Designing a minibinder against cob(I)alamin adenosyltransferase

This site on cob(I)alamin adenosyltransferase from Dehalogenimonas poses a mixed chemical problem. An exposed strand edge offers backbone hydrogen bonds, while the neighbouring helices present nonpolar patches fringed with charges. A binder has to cover the greasy surface without stranding polar groups away from water.

Target sequence: MTERKGMIQVFLGEGHVETSAAIGTAIRAAGYGLKVHIVFFGSASAEDITRSGTLNRLPGVVVDLVDSSDKFSLLDSDSTFLNAGGENFDVVVFDQVLSRGEQRISGERILELLKVDHGKTEIILTGNYANEKVIGVADLVTGCECEKC

Starting minibinder, 69 residues: MVSISEEGFKVTLYGKRLDEEELTRRLLQVVELMKAFKKLLDLIRFGPDPDDLLEKVKEIVERFKKRAS

Here is the predicted structure of the unmutated complex.
């Protein structure tokens, strides 16, 4: 019997609704007893610190905040995000890594990350824009719009 | 491709390797999770006690566990 590969999922939107969808999906997985890693990219506001601390108290959830100045070295250690303490995560969320324009993480680096053998691990990426190469490797793309945000 | 509009939200889902029934199922899950966690993220921004926030997250998780059982 052949083991199934984890899906690559992309959540696109503006105003944090795509983040809400992606985090909700990951927390649902944690509710089933799965191991979940959430990586927030961007500036560390007081709200981001509170959010990460709250989520990190949930069983099976590990949260990291990534300063934009560290993102290159972080992607060079892709296995770190897929494992913690020698155990593989079942779901990894890279929040706010998909951005328009000149980004601190390039689309090429994202594609390199996605080509690493991630086994059964589900990979979720969020942001406001993905180029056609990223869309092309994704198994599932969710677009989120909010008129009231 | 499947989509839904509800209460000012529009969610569109595209998928490879998934049939329309599975896409629809995932769409409904995404909408429900997005709505639940939007409220939670608003609570984070408006500053309730962190222990109260943790309890809200646990309630959401338990709700979704019961549906899957």

All structures and outcomes here are computed rather than measured, with each change judged by how a structure prediction model rates the interface.

The starting binder pairs its second strand with the target's strand edge and lays two helices against the helical face. Each step alters the incumbent, the best design so far, and its substitutions carry forward only if the variant becomes the new incumbent. Substituted residues always belong to the binder.

1. Q: Glutamine 29 to tryptophan is paired with lysine 65 to glutamine. Gln29 rests on target Arg28, and Lys65 on target Gly31. What follows?

A: Predicted binding is about the same, and the incumbent stays. Trp29 covers target Thr25 as well as Arg28, and Gln65 hydrogen bonds to the Gly31 backbone. Binder Val30 loses target Phe11, which may offset these additions.

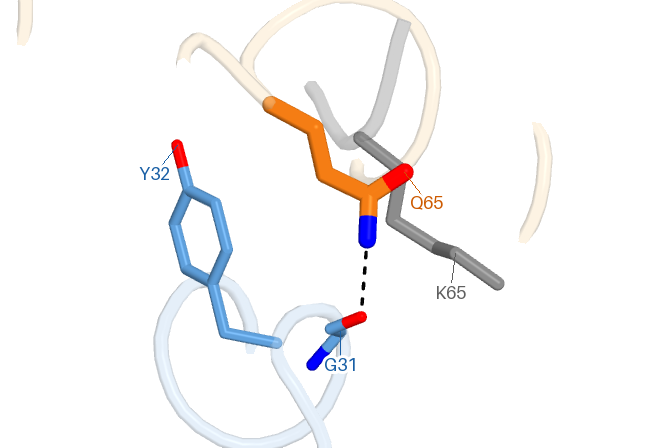
Lysine 65 to glutamine beside target Gly31 and Tyr32, with the old side chain gray, the new one orange and target residues blue. Dashes in these pictures mark polar contacts in a single prediction; the discussion ignores those that don't recur across predictions.

2. Q: In the first helix, Val30 meets target Phe11 and Ile44 meets target Arg51. What comes of valine 30 to isoleucine with isoleucine 44 to proline?

A: The pair is expected to enhance affinity and is kept. Ile30 holds Phe11, Pro44 has no steady partner, and binder Leu41 gains target Ile23. A fuller fit at position 30 or a proline-induced shift of the helix could be responsible; neither is isolated.

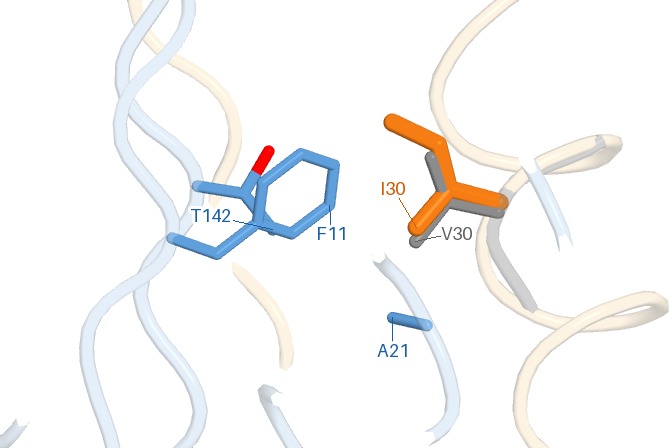
Valine 30 to isoleucine, with target Phe11, Ala21 and Thr142.

3. Q: Gln29 lies against target Arg28 and hydrogen bonds to it, while Lys38 touches target Val17. How do glutamine 29 to isoleucine and lysine 38 to threonine fare?

A: This variant is more likely to bind, by the model, and becomes the incumbent. Ile29 stays against Arg28 without the hydrogen bond, and Thr38 forms one with target Ser20. A short hydroxyl side chain may suit that spot better than a long charged one, though either substitution could account for the gain.

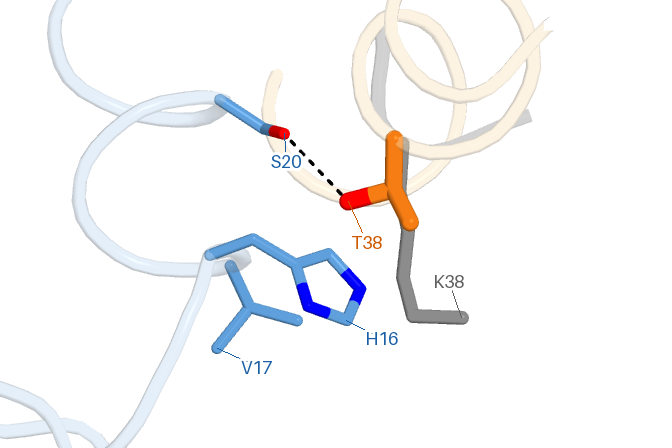
Lysine 38 to threonine, with target His16, Val17 and Ser20.

4. Q: What about serine 5 to asparagine with lysine 16 to asparagine? Ser5 hydrogen bonds to target Glu147, and Lys16, in a loop, to the backbones of target Gly136, Ala138 and Asp139.

A: Expected affinity hardly moves, so neither is kept. Asn5 makes no lasting contact and Asn16 only grazes Asp139. These peripheral hydrogen bonds may be worth little more than bonds to water.

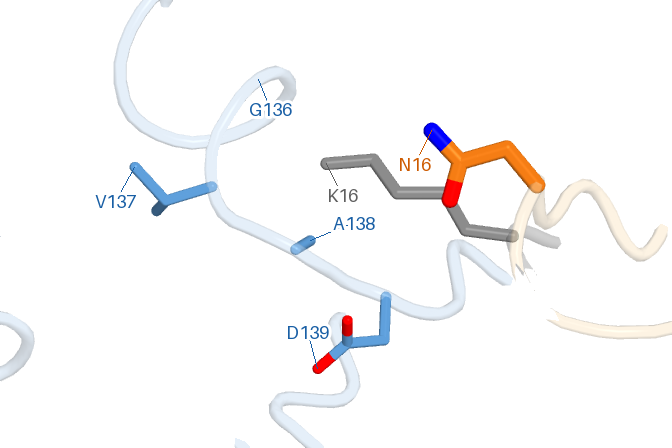
Lysine 16 to asparagine, with target Gly136, Val137, Ala138 and Asp139.

5. Q: Strand residue Tyr14 meets target Val141 through backbone and side chain, and helix residue Arg26 touches target Leu140. What do tyrosine 14 to arginine and arginine 26 to glutamine do?

A: Predicted binding is much as before, and the incumbent stands. Arg14 preserves both Val141 contacts, suggesting that the ring is dispensable. Gln26 has no steady contact.

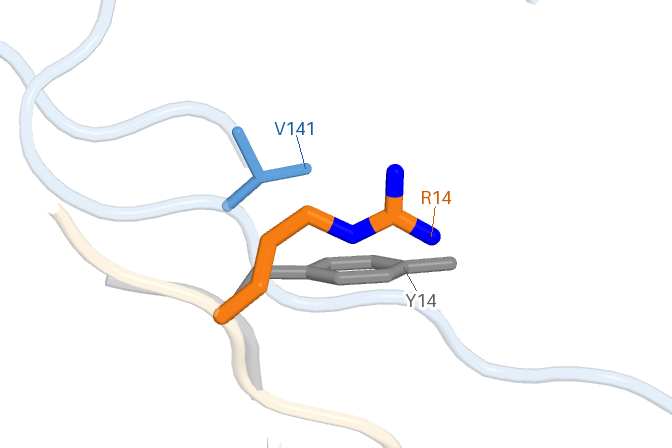
Tyrosine 14 to arginine, with target Val141.

6. Q: Thr38 hydrogen bonds to target Ser20, and Phe64, in the second helix, leans on target Arg28. What follows from threonine 38 to serine and phenylalanine 64 to glutamine?

A: The variant is about as likely to bind, by the model, and is set aside. Ser38 only brushes Ser20, while Gln64 still reaches Arg28. Neither the hydrogen bond nor the ring seems essential in this background.

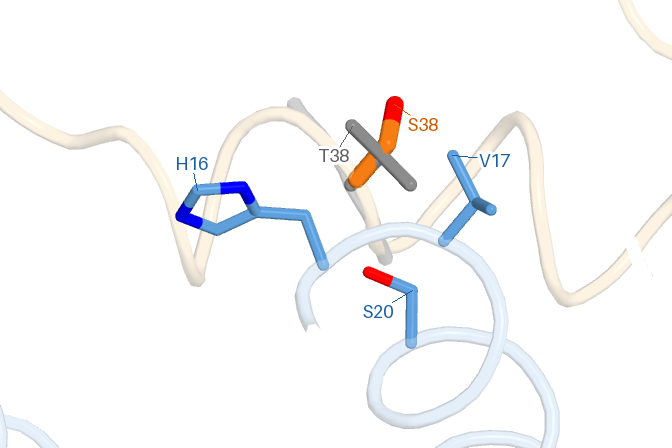
Threonine 38 to serine, with target His16, Val17 and Ser20.

7. Q: Leu54, in the second helix, sits against target Arg57 and Leu58. What does leucine 54 to isoleucine do alone?

A: It leaves predicted affinity essentially unchanged and is not adopted. Ile54 touches the same two residues, so this patch apparently accepts either branching pattern.

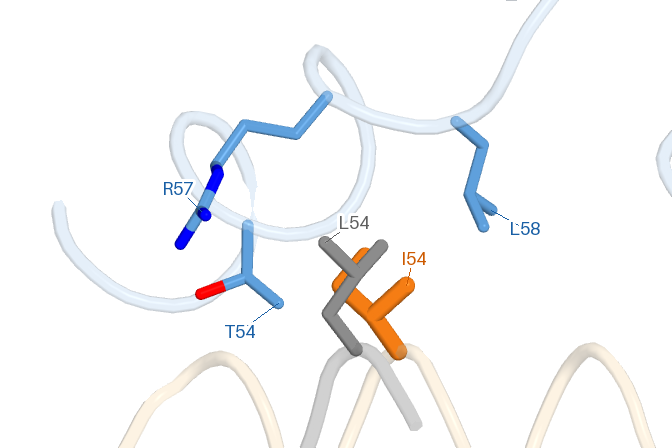
Leucine 54 to isoleucine, with target Thr54, Arg57 and Leu58.

8. Q: Phenylalanine 9 to tyrosine accompanies threonine 38 to alanine. Phe9, on the strand, covers target Val17 and Cys146, and Thr38 bonds to target Ser20. What results?

A: Modelled binding stays level, and the incumbent remains. Tyr9 keeps both partners, probably because the ring is preserved. Ala38 scarcely reaches Ser20, so that hydrogen bond again looks expendable here.

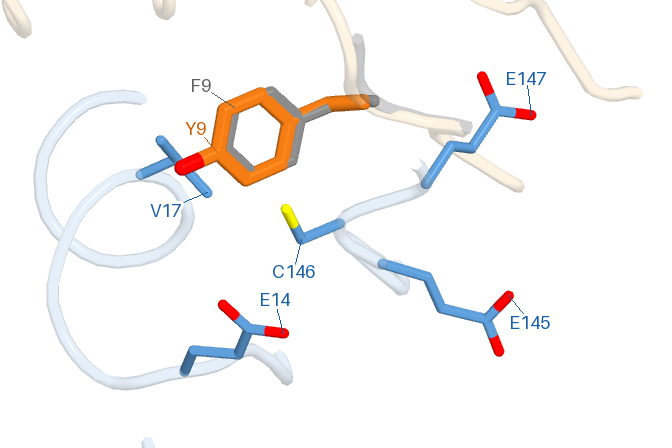
Phenylalanine 9 to tyrosine, with target Glu14, Val17, Glu145, Cys146 and Glu147.

9. Q: Gly15, at the strand's end, grazes target Asp139 and Leu140, and Arg26 rests on that same leucine. How do glycine 15 to phenylalanine and arginine 26 to methionine fare?

A: Predicted binding is far weaker, and both are dropped. The model cannot place the binder confidently. A large ring may not fit where glycine sat, but the effect of Met26 cannot be separated out.

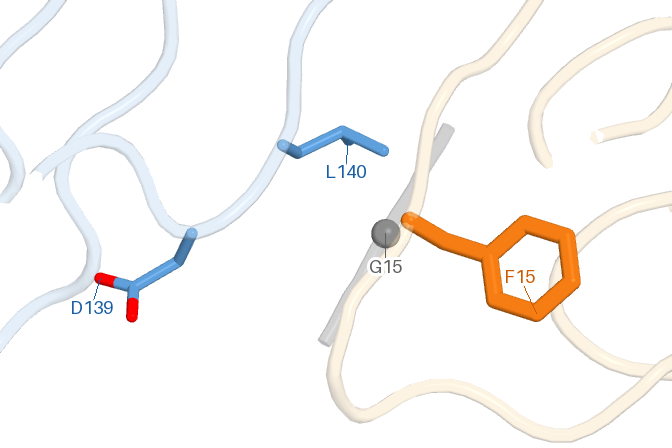
Glycine 15 to phenylalanine, with target Asp139 and Leu140.

10. Q: Pro44 has no steady partner, and Leu54 touches target Arg57 and Leu58. What comes of proline 44 to methionine with leucine 54 to isoleucine?

A: Predicted binding is stronger, giving a new incumbent. Met44 lies across target Arg51, Thr54 and Leu55, and Ile54 adds target Thr54. Binder Leu41 gains target Ser20 and Leu55, and binder Arg45 forms a salt bridge with target Asp48. Since Ile54 alone was neutral in step 7, methionine probably drives the gain, its flexible nonpolar chain filling space that proline leaves open.

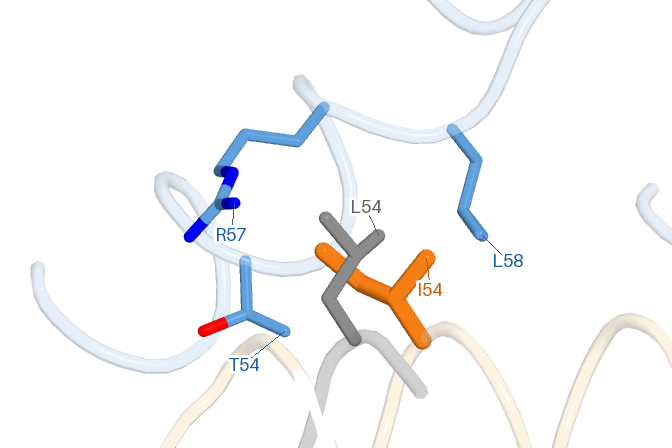
Leucine 54 to isoleucine, with target Thr54, Arg57 and Leu58.

11. Q: Val11 lightly touches target Thr142 and Gly143, while Phe37 lies on target Ser20, Gly24 and Ile27. What about valine 11 to glutamine with phenylalanine 37 to isoleucine?

A: The variant is far less likely to bind, by the model, and is discarded. No reliable bound arrangement emerges. Isoleucine may fail to fill the hollow over Gly24, or glutamine may unsettle the binder's strand.

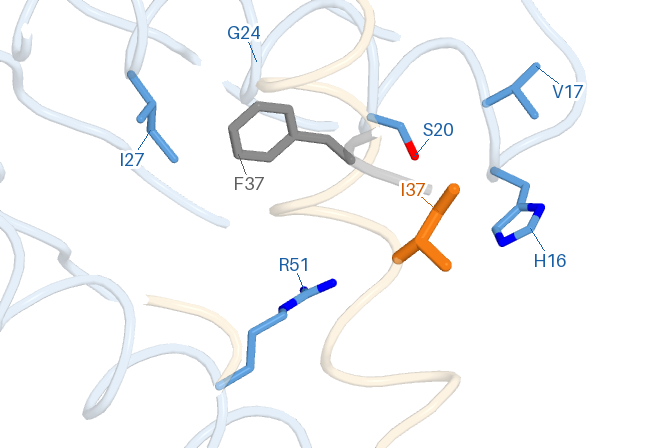
Phenylalanine 37 to isoleucine, overlaid on the earlier design's pose, with target residues including Ser20, Gly24 and Ile27.

12. Q: Phe9 now contacts target Cys146 and Cys149, and Met44 spans target Arg51, Thr54 and Leu55. What do phenylalanine 9 to leucine and methionine 44 to glutamine do?

A: They are expected to reduce affinity and are not kept. Leu9 retains only Cys146, and Gln44 meets target Thr50 and Arg51. Binder Leu41 loses target Ile23 and Leu55, and the salt bridge from binder Arg45 disappears. Thinner nonpolar coverage at either site is a plausible cause.

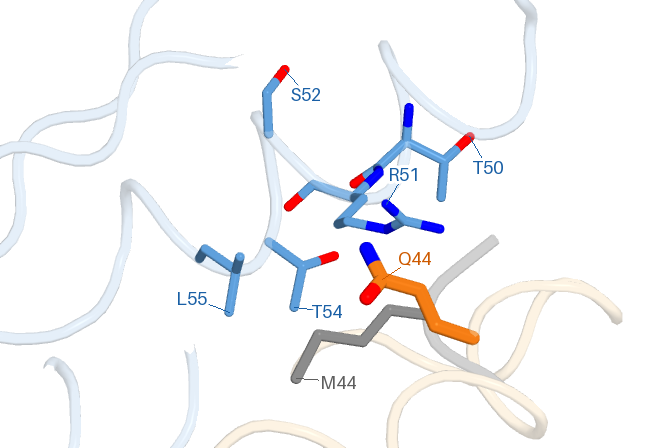
Methionine 44 to glutamine, with target Thr50, Arg51, Ser52, Thr54 and Leu55.

13. Q: Arg26 skims target Met7 and Leu140, and Thr38 bonds to target Ser20. What follows from arginine 26 to glutamine with threonine 38 to alanine?

A: Predicted affinity falls sharply, and the incumbent stays. The binder's placement becomes uncertain, leaving no contacts to explain why. Each substitution was tolerated in step 5 or 8, so the combination or the changed background may matter.

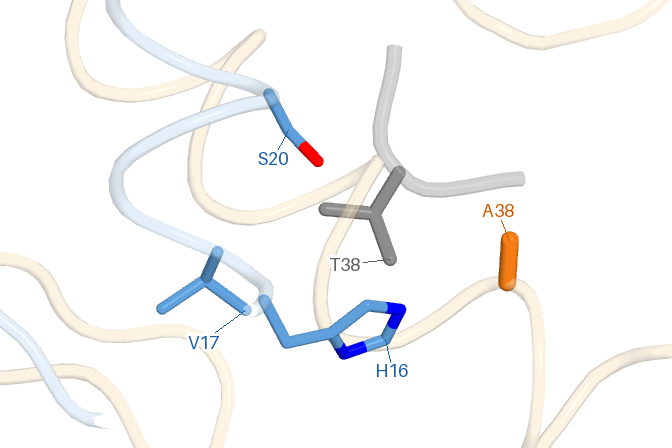
Threonine 38 to alanine, overlaid on the earlier design's pose, with target His16, Val17 and Ser20.

14. Q: Tyr14 pairs with the backbone of target Val141 and rests its side chain on that residue. What does tyrosine 14 to serine do?

A: It is expected to enhance affinity and joins the incumbent. Ser14 keeps just the backbone bond. Binder Thr12 adds a hydrogen bond to the target Gly143 backbone, and binder Ser5 one to target Glu147, although some packing is lost elsewhere. A shorter side chain may let the strands settle together.

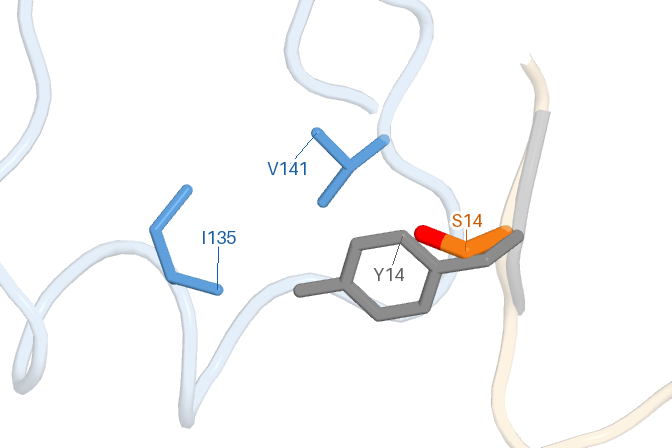
Tyrosine 14 to serine, with target Ile135 and Val141.

15. Q: Loop residue Arg17 forms a salt bridge with target Asp139, touches target Met7 and bonds to the target Lys5 backbone. Val57 meets target Leu58. How do arginine 17 to asparagine and valine 57 to leucine fare?

A: Binding is predicted to be much weaker, so neither survives. Asn17 holds none of arginine's partners, whereas Leu57 still meets Leu58. The lost loop contacts are the likelier cause, though crowding by leucine is not excluded.

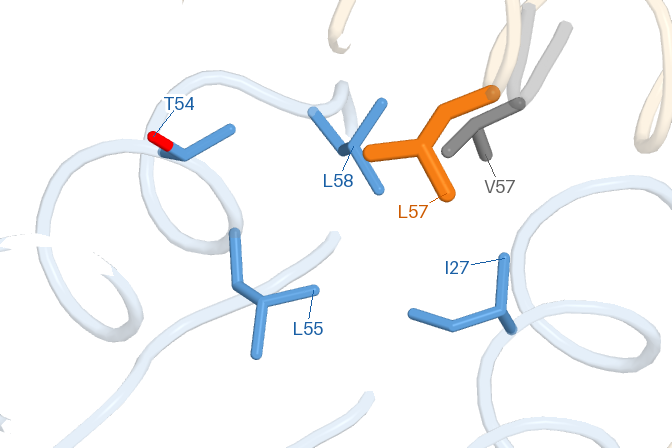
Valine 57 to leucine, with target Ile27, Thr54, Leu55 and Leu58.

16. Q: Ser14 holds target Val141 through its backbone alone. What comes of serine 14 to isoleucine?

A: Computed affinity is little changed, and serine stays. Ile14 makes the same bond and likewise does not lie against Val141. The benefit in step 14 thus seems to come from removing tyrosine more than from adding serine's hydroxyl.

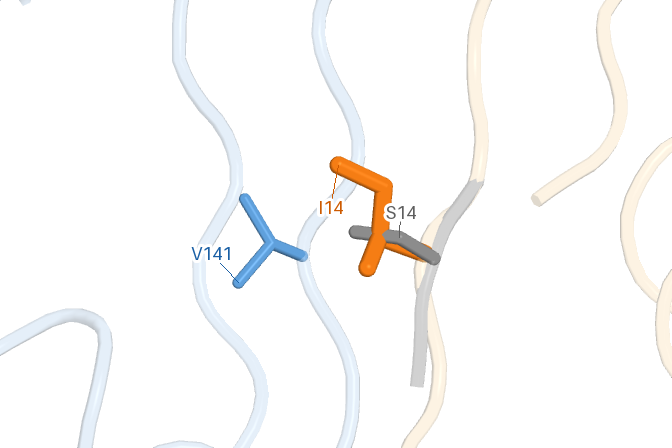
Serine 14 to isoleucine, with target Val141.

17. Q: Phe9 touches target Val17, Glu145 and Cys146. What does phenylalanine 9 to tyrosine do by itself?

A: By the model, the variant is about equally likely to bind, and the incumbent stands. Tyr9 keeps Val17 and Cys146 but loses Glu145. As in step 8, the added hydroxyl appears to offer nothing.

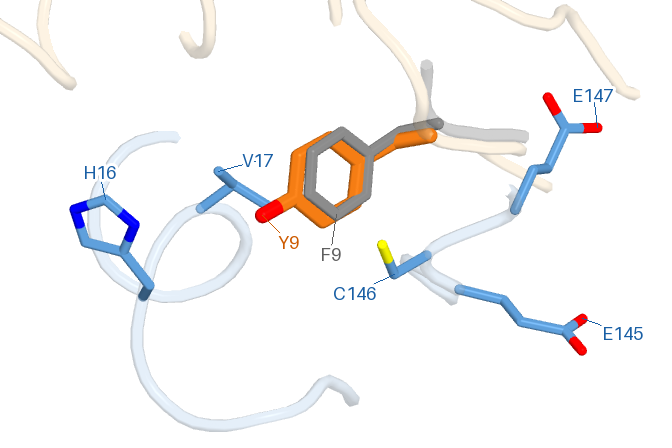
Phenylalanine 9 to tyrosine, with target His16, Val17, Glu145, Cys146 and Glu147.

18. Q: In the first helix, Leu33 covers target Gly24, Thr25 and Arg28, and Met34 covers target Val17 and Ala21. What follows from leucine 33 to lysine with methionine 34 to tyrosine?

A: The pair is expected to reduce affinity greatly and is rejected. The model finds no dependable docking. Burying a positive charge near Arg28, forcing a rigid ring against Ala21, or both could be responsible.

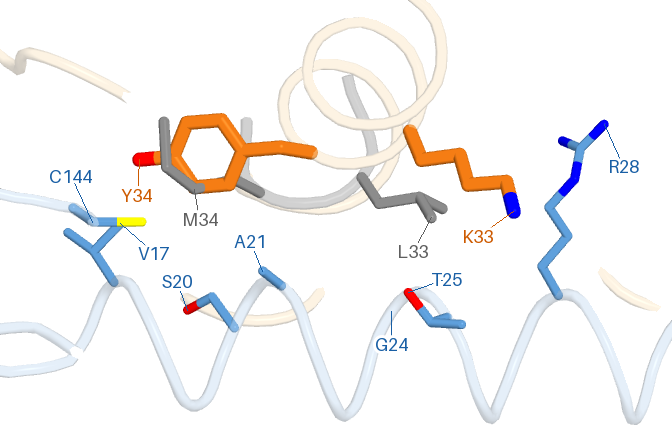
Leucine 33 to lysine and methionine 34 to tyrosine, with target residues including Val17, Ala21, Gly24, Thr25 and Arg28.

The best design is the incumbent from step 14, with far stronger predicted binding than the start. It carries Ser14, Ile29, Ile30, Thr38, Met44 and Ile54 as its changes.

Final sequence: MVSISEEGFKVTLSGKRLDEEELTRRLLIIVELMKAFTKLLDLMRFGPDPDDLIEKVKEIVERFKKRAS

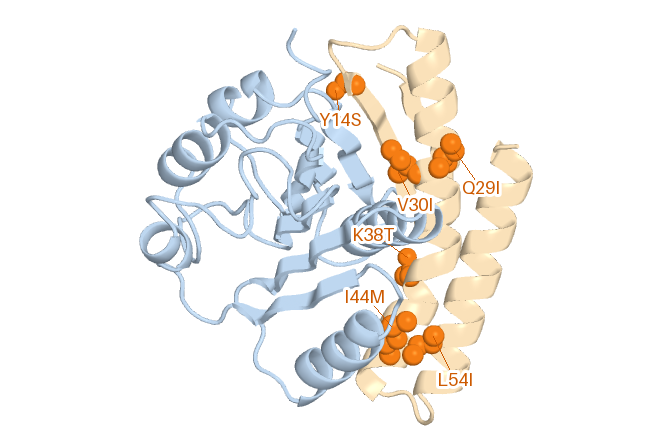
The whole final complex, with the target pale blue, the binder pale orange and side chains that differ from the start as orange spheres.

The predictions favor a binder whose residues 8 to 16 pair, backbone to backbone, with the target's edge from Glu147 to Asp139. Along that binder strand, position 9 accepts phenylalanine or tyrosine, and position 14 does better with serine than tyrosine, with isoleucine comparable to serine. They also favor keeping binder Arg17, which reaches target Asp139, Met7 and Lys5.

On the helical face, the favored designs present nonpolar binder residues Leu33, Met34, Phe37 and Leu41, with Met44 extending the patch to target Thr54 and Leu55. Binder Thr38 supplies a hydroxyl to target Ser20, though its importance seems to depend on context, and binder position 54 takes leucine or isoleucine. At the rim, binder Arg45 and Asp51 complement target Asp48 and Arg57.

The predictions disfavor variants that add bulk at binder positions 15 or 34, put polar or charged groups at 11, 33 or 44, remove the rings at 9 or 37, or give up Arg17. Each warning comes from paired substitutions, so individual blame is uncertain. Losing Arg26 and Thr38 together is also disfavored, even though each loss is tolerated in an earlier design.